# Substitutions in a minibinder against a Geosporobacter ferrireducens protein

The target was the polymerase nucleotidyl transferase domain-containing protein of Geosporobacter ferrireducens.

Target sequence: MRNFKREIENLKEGIARRFHPKAIVVFGSCAAGTATEKSDIDLCVIIETDNKRKLNGVMSEYIYAEDGLDFDQPVDLLIYTPEEWDKHVKTPGSFANLIEKKGEMIYG

Starting binder sequence: RRSLRAIRRLRRRYFYLLIELFKEFFGGYDPDGAEPATPEDVEIFLEFLEKSYESFRRRVAEILAQ

Folding the sequences together gives this model.
């Protein structure tokens, strides 16, 4: 079992400092306490943007190219705008609802 | 030596970046909604590929020059 707590803290601090999101939520196996050495780090980033695909690309490039962010795992980024998050978060069966119930808010 | 370990780490992170870029632009999965990639999205993707490769190549060259 691994929890990747140090790596997640580094990612949180880097993303928050560079992008100023509304919130960051860890979900998946890291949030469930079932992560192994082979697990991804799953991050949901709630942030205002006009283009989620472009922002995902900019953010992914930043986290993987930045020497100061100490992690060796694949990071899955899932971006919601605040409007999209608010639209889905209370809807049973939506992925936002699952993240709200099972994830851990680490920034915001 | 240390240079080889540093290059292996860079390669691994570059590979993970490529996977995320391909997933985001061509993976087709959006858990709460899906929008197909537009021609503009494809051009943006190609720009990320070019930039990420140039960054990777430059950083490897810097390590090898150490």
């Amino acid at each position: 079992m691994r929890n990747f707590k140090r790596e997640i803290e580094n990612l949180k601090e880097g993303i928050a400092r560079r992008f100023h999101p509304k919130a960051i939520v860890v979900f998946g196996s890291c949030a469930a306490g079932t992560a192994t050495e082979k697990s991804d780090i799953d991050l949901c980033v709630i942030i205002e943007t006009d283009n989620k695909r472009k922002l995902n690309g900019v953010m992914s490039e930043y986290i993987y190219a930045e020497d100061g962010l100490d992690f060796d795992q694949p990071v899955d980024l899932l971006i919601y705008t605040p409007e999209e998050w608010d639209k889905h978060v209370k809807t049973p069966g939506s992925f936002a609802n699952l993240i709200e119930k099972k994830g851990e808010m680490i920034y915001g | 030596r240390r240079s080889l370990r540093a290059i292996r780490r860079l390669r691994r992170r570059y590979f993970y970046l490529l996977i995320e870029l391909f997933k985001e632009f061509f993976g087709g999965y959006d858990p709460d909604g899906a929008e197909p990639a537009t021609p503009e999205d494809v051009e943006i993707f190609l720009e990320f590929l070019e930039k990420s490769y140039e960054s990777f190549r430059r950083r490897v060259a810097e390590i090898l020059a150490q």

All structures, and the effect of every substitution on binding, were predicted computationally rather than measured.

## 1. K51R

For K51R, the predicted outcome was a gain of affinity over the starting design. In the binder's second helix, K51 lay against target E61 and formed a salt bridge with it. Arginine kept the bridge without the packing, while binder R9 lost its bridge to target D70. The broad guanidinium group may pair better with the carboxylate, although the contacts did not clearly explain the gain. This variant became the reference, the best design so far.

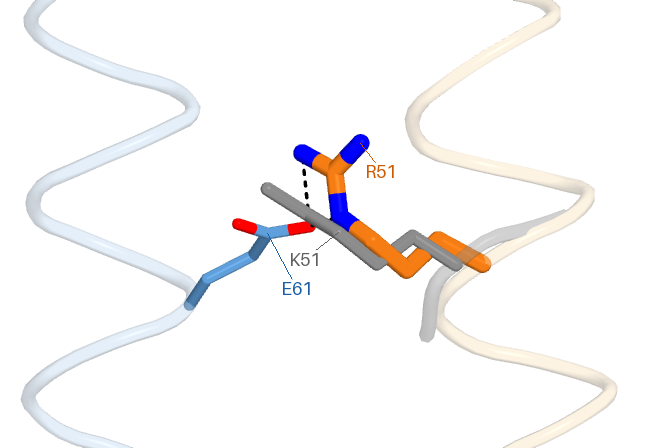
K51R beside target E61, with the old side chain in gray, the new one in orange and the target in blue. In every panel, a dashed line is a polar contact in that particular model; the description keeps to bonds found in a majority of the models.

## 2. P36A and R59K

Modeling suggested that, with P36A and R59K, the binder lost much of its affinity. Loop residue P36 had only grazed target R53, whereas R59, in helix 2, formed a salt bridge with target D67. The variant could not be placed reliably on the target. Either a looser loop or a shorter cation could have been responsible, and neither substitution was kept.

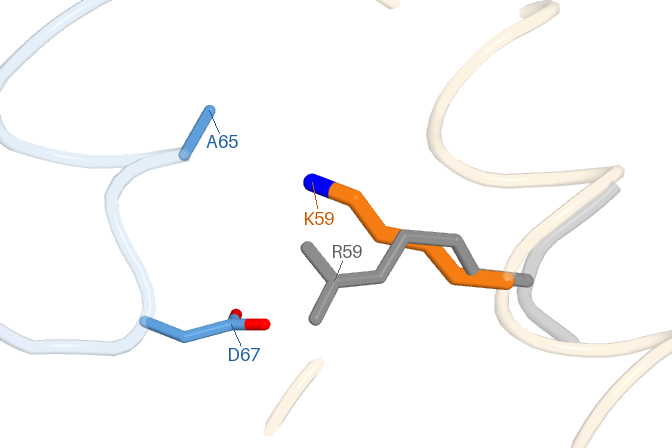
R59K near target A65 and D67, with the variant superimposed on the earlier design's pose.

## 3. Y16W

Carrying Y16W, the binder was predicted to bind like the reference. In helix 1, Y16 rested against target Y64, Q73 and P74. The larger indole covered the same patch and also reached target D72, to no evident benefit, so tyrosine stayed.

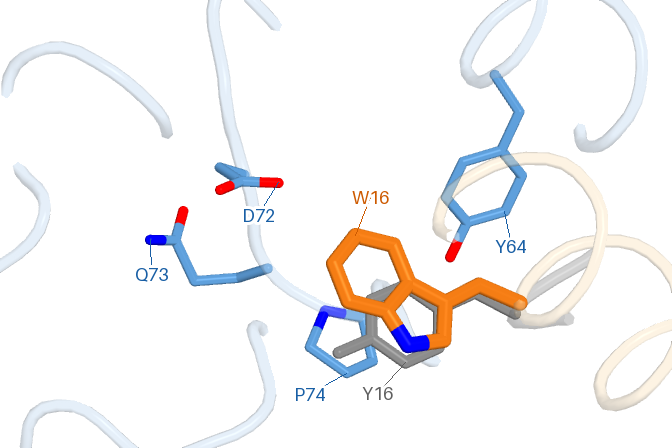
Y16W with target Y64, D72, Q73 and P74.

## 4. R59Y

The R59Y variant was expected to bind far more weakly than the reference. Tyrosine removed the charge that had paired with target D67, and again no dependable binding arrangement emerged. Here the loss could be traced to position 59 alone. Since the lysine-bearing variant also fared badly, arginine's reach or hydrogen-bonding geometry may matter as well as its charge, though P36A clouded that comparison. R59 was retained.

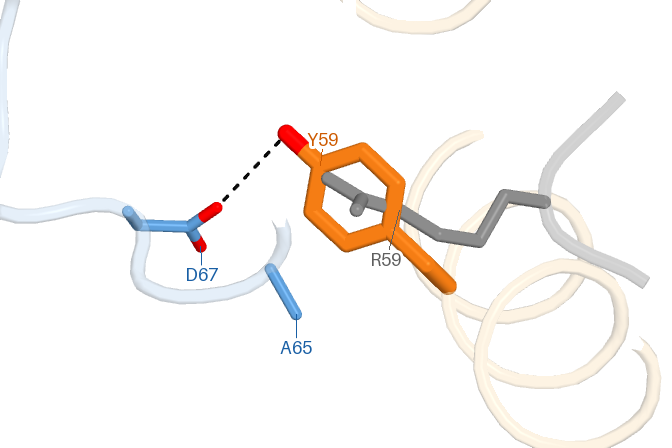
R59Y near target A65 and D67.

## 5. R9K

For R9K, the prediction was essentially unchanged affinity. R9, in helix 1, formed a salt bridge with target D72, while lysine found no lasting partner. That bridge therefore seemed to contribute little, as is common for ion pairs exposed to water. The substitution was not kept.

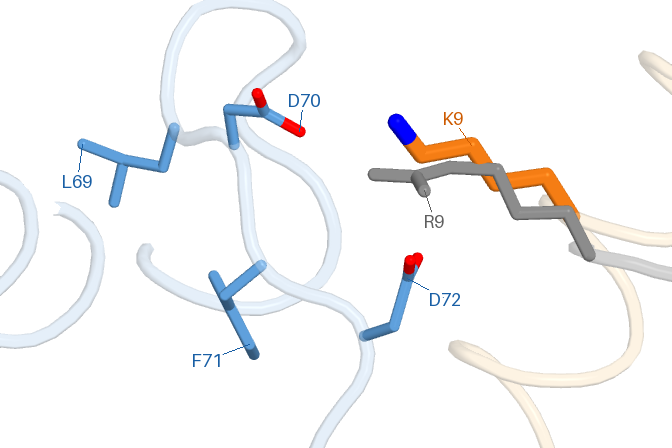
R9K beside target L69, D70, F71 and D72.

## 6. R12M and D32N

Modeling suggested that the binder retained its affinity with R12M and D32N. Methionine gave up the salt bridge from helix 1 to target D72, and binder R9 regained one with target D70. In the binder's loop, D32 had hydrogen-bonded to target Y80 and the backbone of F95 and A96, whereas asparagine merely lay against Y80 and H88. The lost bonds were apparently dispensable or compensated. The reference was unchanged.

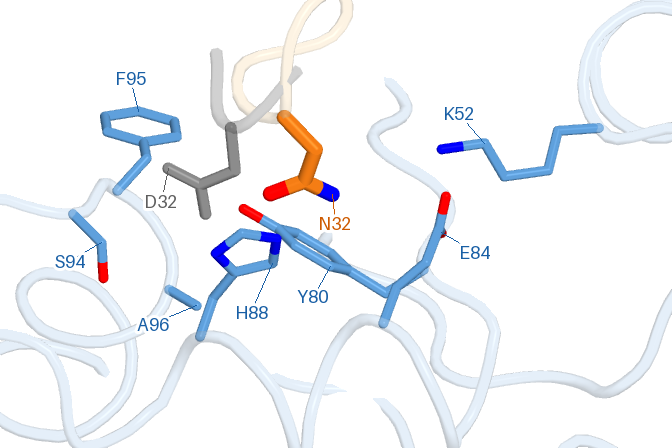
D32N amid target residues including Y80, H88, F95 and A96.

## 7. L17H and F48L

With L17H and F48L, the binder was predicted to bind better than the reference. In helix 1, L17 sat against target S60, E61 and Y64, a fairly polar setting for leucine. Histidine preserved that packing and added hydrogen bonds to S60 and the backbone of E61.

In helix 2, F48 had covered target G57, V58 and E61, while the smaller leucine touched only G57. Binder L21 now also settled against G57, and binder R9 paired with target D70. Better polar matching, a closer fit over the glycine, or both could explain the gain. The substitutions were not tested separately, and both entered the reference.

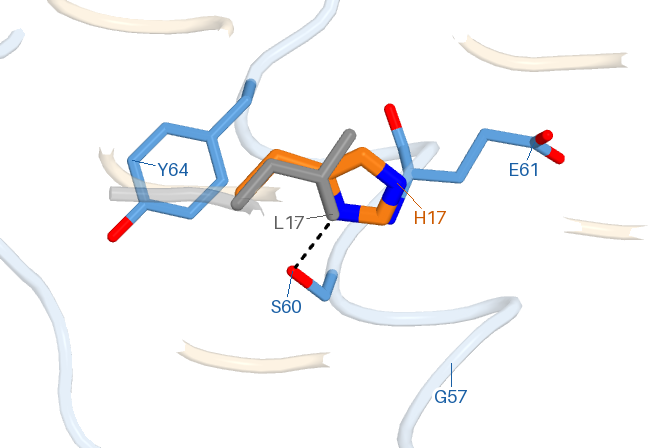
L17H with target G57, S60, E61 and Y64.

## 8. E20Q and E24V

The variant with E20Q and E24V was expected to show stronger binding than the reference. Both substitutions removed negative charge from helix 1. E20 had hydrogen-bonded to target N56 and the backbone of L77, but lay close to the like-charged D76. Glutamine kept those bonds without the repulsion and also packed against L77. Valine at 24 preserved the backbone hydrogen bond to target R53 and the packing against R53 and N56.

Elsewhere, binder Y29 came to rest on target L78, binder D30 approached the like-charged target E84, and binder R9 let go of target D70. Relief of repulsion near D76 was a plausible cause of the gain, but neither substitution could be credited alone. Both were carried forward.

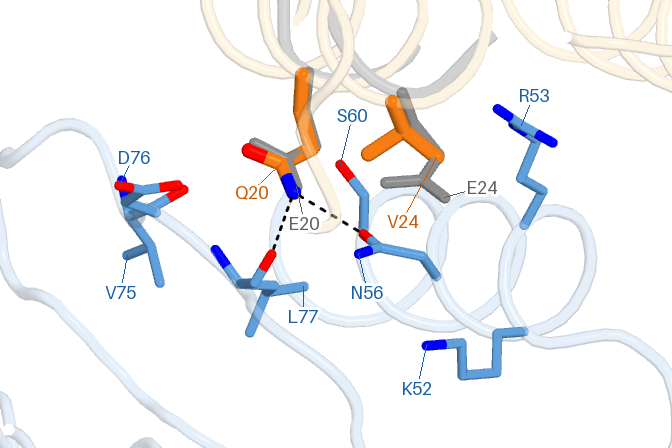
E20Q and E24V with target residues including R53, N56, D76 and L77.

## 9. Y16W

For Y16W on the updated reference, the predicted outcome was again no appreciable change in affinity. Tryptophan added target D72 to the contacts with Y64, Q73 and P74, while binder R9 lost its salt bridge to D72. In both backgrounds either aromatic ring seemed sufficient, and tyrosine was kept.

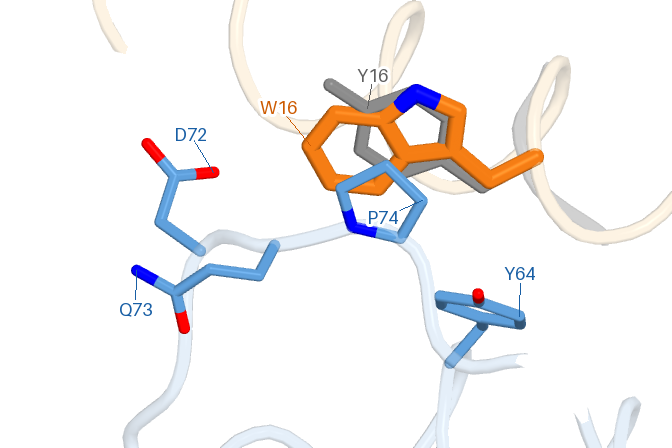
Y16W against target Y64, D72, Q73 and P74.

## 10. V24I and D41A

Modeling suggested that the binder lost affinity with V24I and D41A. In helix 1, isoleucine reproduced valine's contacts with target R53 and N56. In helix 2, alanine gave up the salt bridge and nearly all the packing that D41 had made with R53. Binder L21 also left target G57, though binder R9 regained target D70. Losing the charge partner of R53 was the simplest explanation, but extra bulk at 24 could not be excluded. Both were discarded.

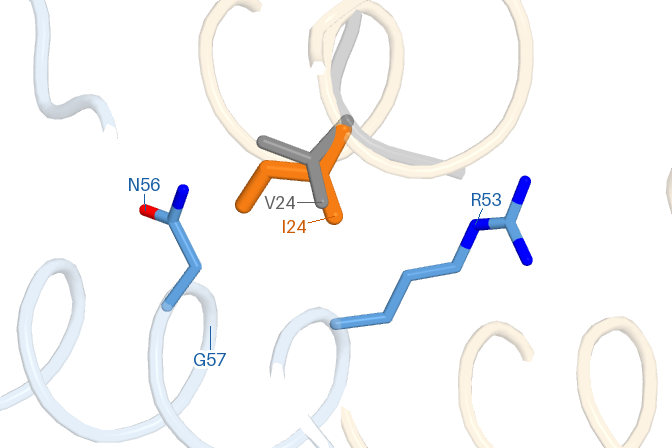
V24I beside target R53, N56 and G57.

## 11. D32R and A37S

Carrying the loop substitutions D32R and A37S, the binder had a computed affinity similar to the reference's. Arginine exchanged the aspartate's hydrogen bonds for one to the backbone of target I79 and a salt bridge with E84. It lay against target L78 and Y80, near the like-charged K52. Serine at 37, like alanine, only brushed target R53.

Among other shifts, binder D30 lost its bridge to target K52 and binder Y29 its packing on L78. The loop appeared able to trade contacts at little net cost. Neither substitution was adopted.

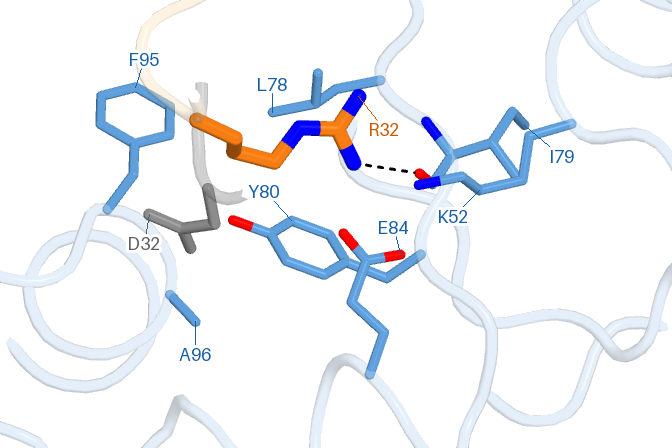
D32R amid target residues including K52, L78, I79, Y80 and E84.

## 12. Y29A

The Y29A variant was expected to bind on par with the reference. This loop tyrosine had hydrogen-bonded to target D76 and the backbone of L77, and leaned on L77 and L78. Alanine scarcely reached L78. The contacts did not explain why so large a truncation was tolerated, a reminder that a well-connected residue need not be essential. Y29 stayed.

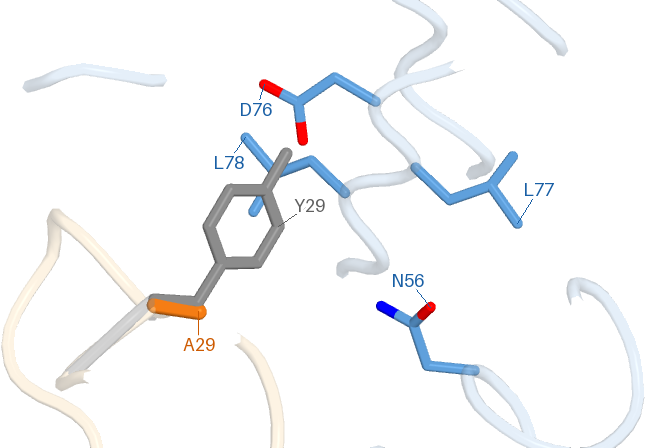
Y29A with target N56, D76, L77 and L78.

## 13. L48E and R51N

For L48E and R51N, both in helix 2, the predicted outcome was a loss of affinity. Leucine had packed against target G57, whereas glutamate only skimmed K54, G57 and V58. Asparagine lost the salt bridge to target E61, and binder L21 withdrew from G57. New hydrogen bonds from binder H17 and S52 to E61, and a bridge from binder R9 to target D70, did not make up the difference. Poorer nonpolar cover of the glycine, the missing cation, or both probably caused the loss. The reference was retained.

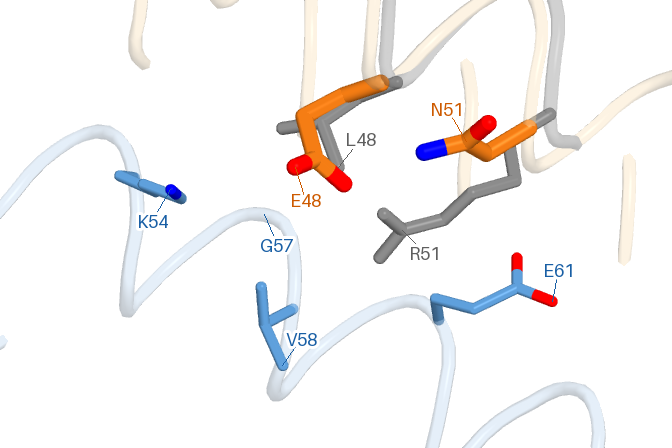
L48E and R51N facing target K54, G57, V58 and E61.

## 14. G33D

Modeling suggested that the binder kept its affinity with G33D. The loop glycine had no persistent target contact. Aspartate formed a salt bridge with target K87 and a hydrogen bond with H88, but also neared the acidic E84, while binder R59 gained packing against target E66. Repulsion or the cost of desolvation may have cancelled the new bonds. Glycine was kept.

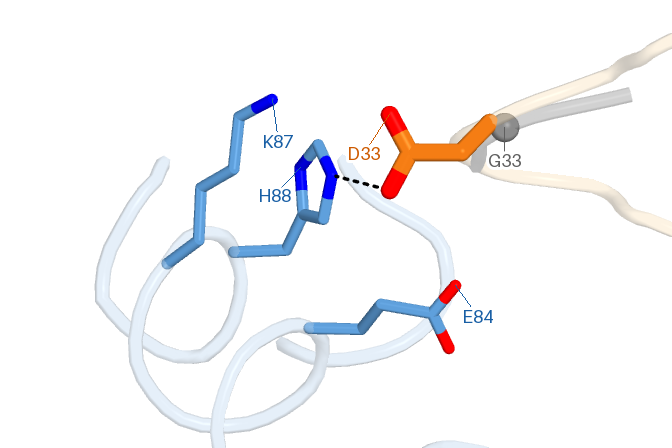
G33D near target E84, K87 and H88.

## 15. D30T

With D30T, the binder was predicted to bind about as well as the reference. In the loop, D30 was attracted to target K52 and close to the like-charged E84. Threonine engaged neither, so a favorable and an unfavorable interaction may have disappeared together. The substitution was not carried forward.

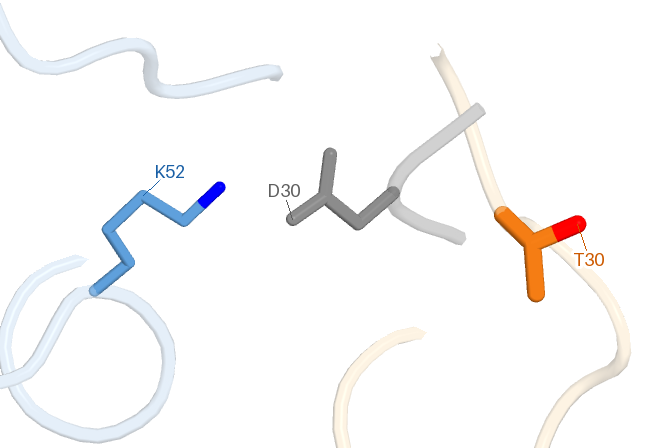
D30T beside target K52.

## 16. D41E

The D41E variant was expected to show binding comparable to the reference's. In helix 2, glutamate maintained the packing and salt bridge with target R53 and reached far enough to hydrogen-bond to N51. Binder A37 also packed against R53, and binder R13 bonded to the backbone of target E66. An acid of either length seemed to serve, and D41 remained.

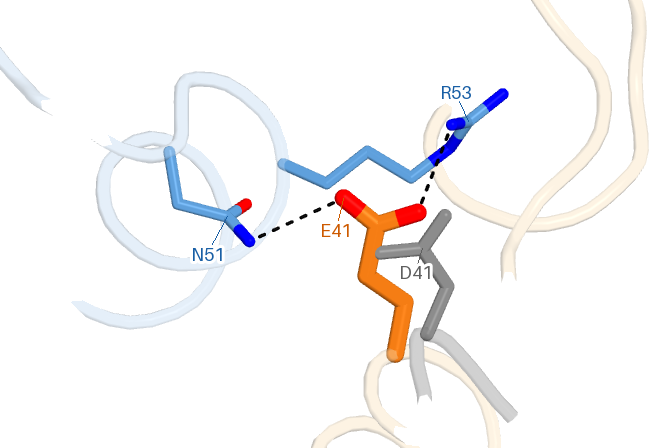
D41E with target N51 and R53.

## The final design and what the predictions favored

The best design was variant 8, which combined L17H, E20Q, E24V, F48L and K51R. It was predicted to bind far better than the starting design, with a confidently modeled interface.

Final binder sequence: RRSLRAIRRLRRRYFYHLIQLFKVFFGGYDPDGAEPATPEDVEIFLELLERSYESFRRRVAEILAQ

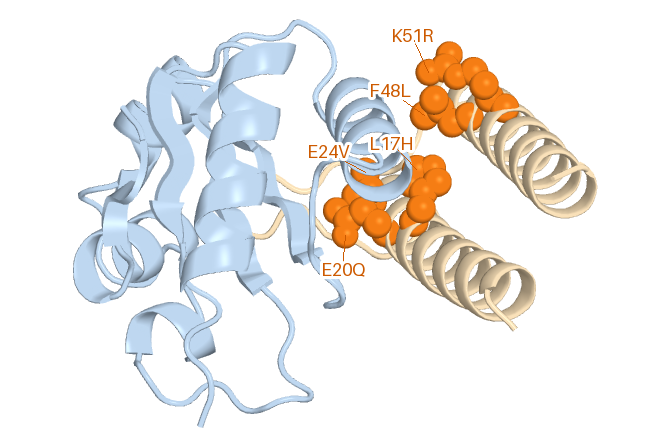
The final complex, with the target in pale blue, the binder in pale orange and side chains that differ from the start as orange spheres.

In helix 2, the predictions favored complementary charges: arginine at 59 facing target D67, arginine at 51 facing target E61, and probably an acid at 41 facing target R53. Position 59 gave the clearest single-site loss. Leucine at 48, alongside binder L21, appeared to suit the surface at target G57.

In helix 1, they favored histidine at 17 bonding to target S60, neutral glutamine at 20 near target D76, and valine at 24 against target R53 and N56. These preferences, like that at 48, came from paired substitutions. Tyrosine or tryptophan served at 16. Binder R13 held the target's backbone around Y64 and F71, but its importance was untested.

Changes at binder positions 9 and 12, and at loop positions 29, 30, 32, 33 and 37, made little predicted difference even when contacts were gained or lost. The predictions argued against replacing R59 and, less certainly, against removing the charges at 41 and 51, placing an acid at 48, or leaving one at 20 beside target D76.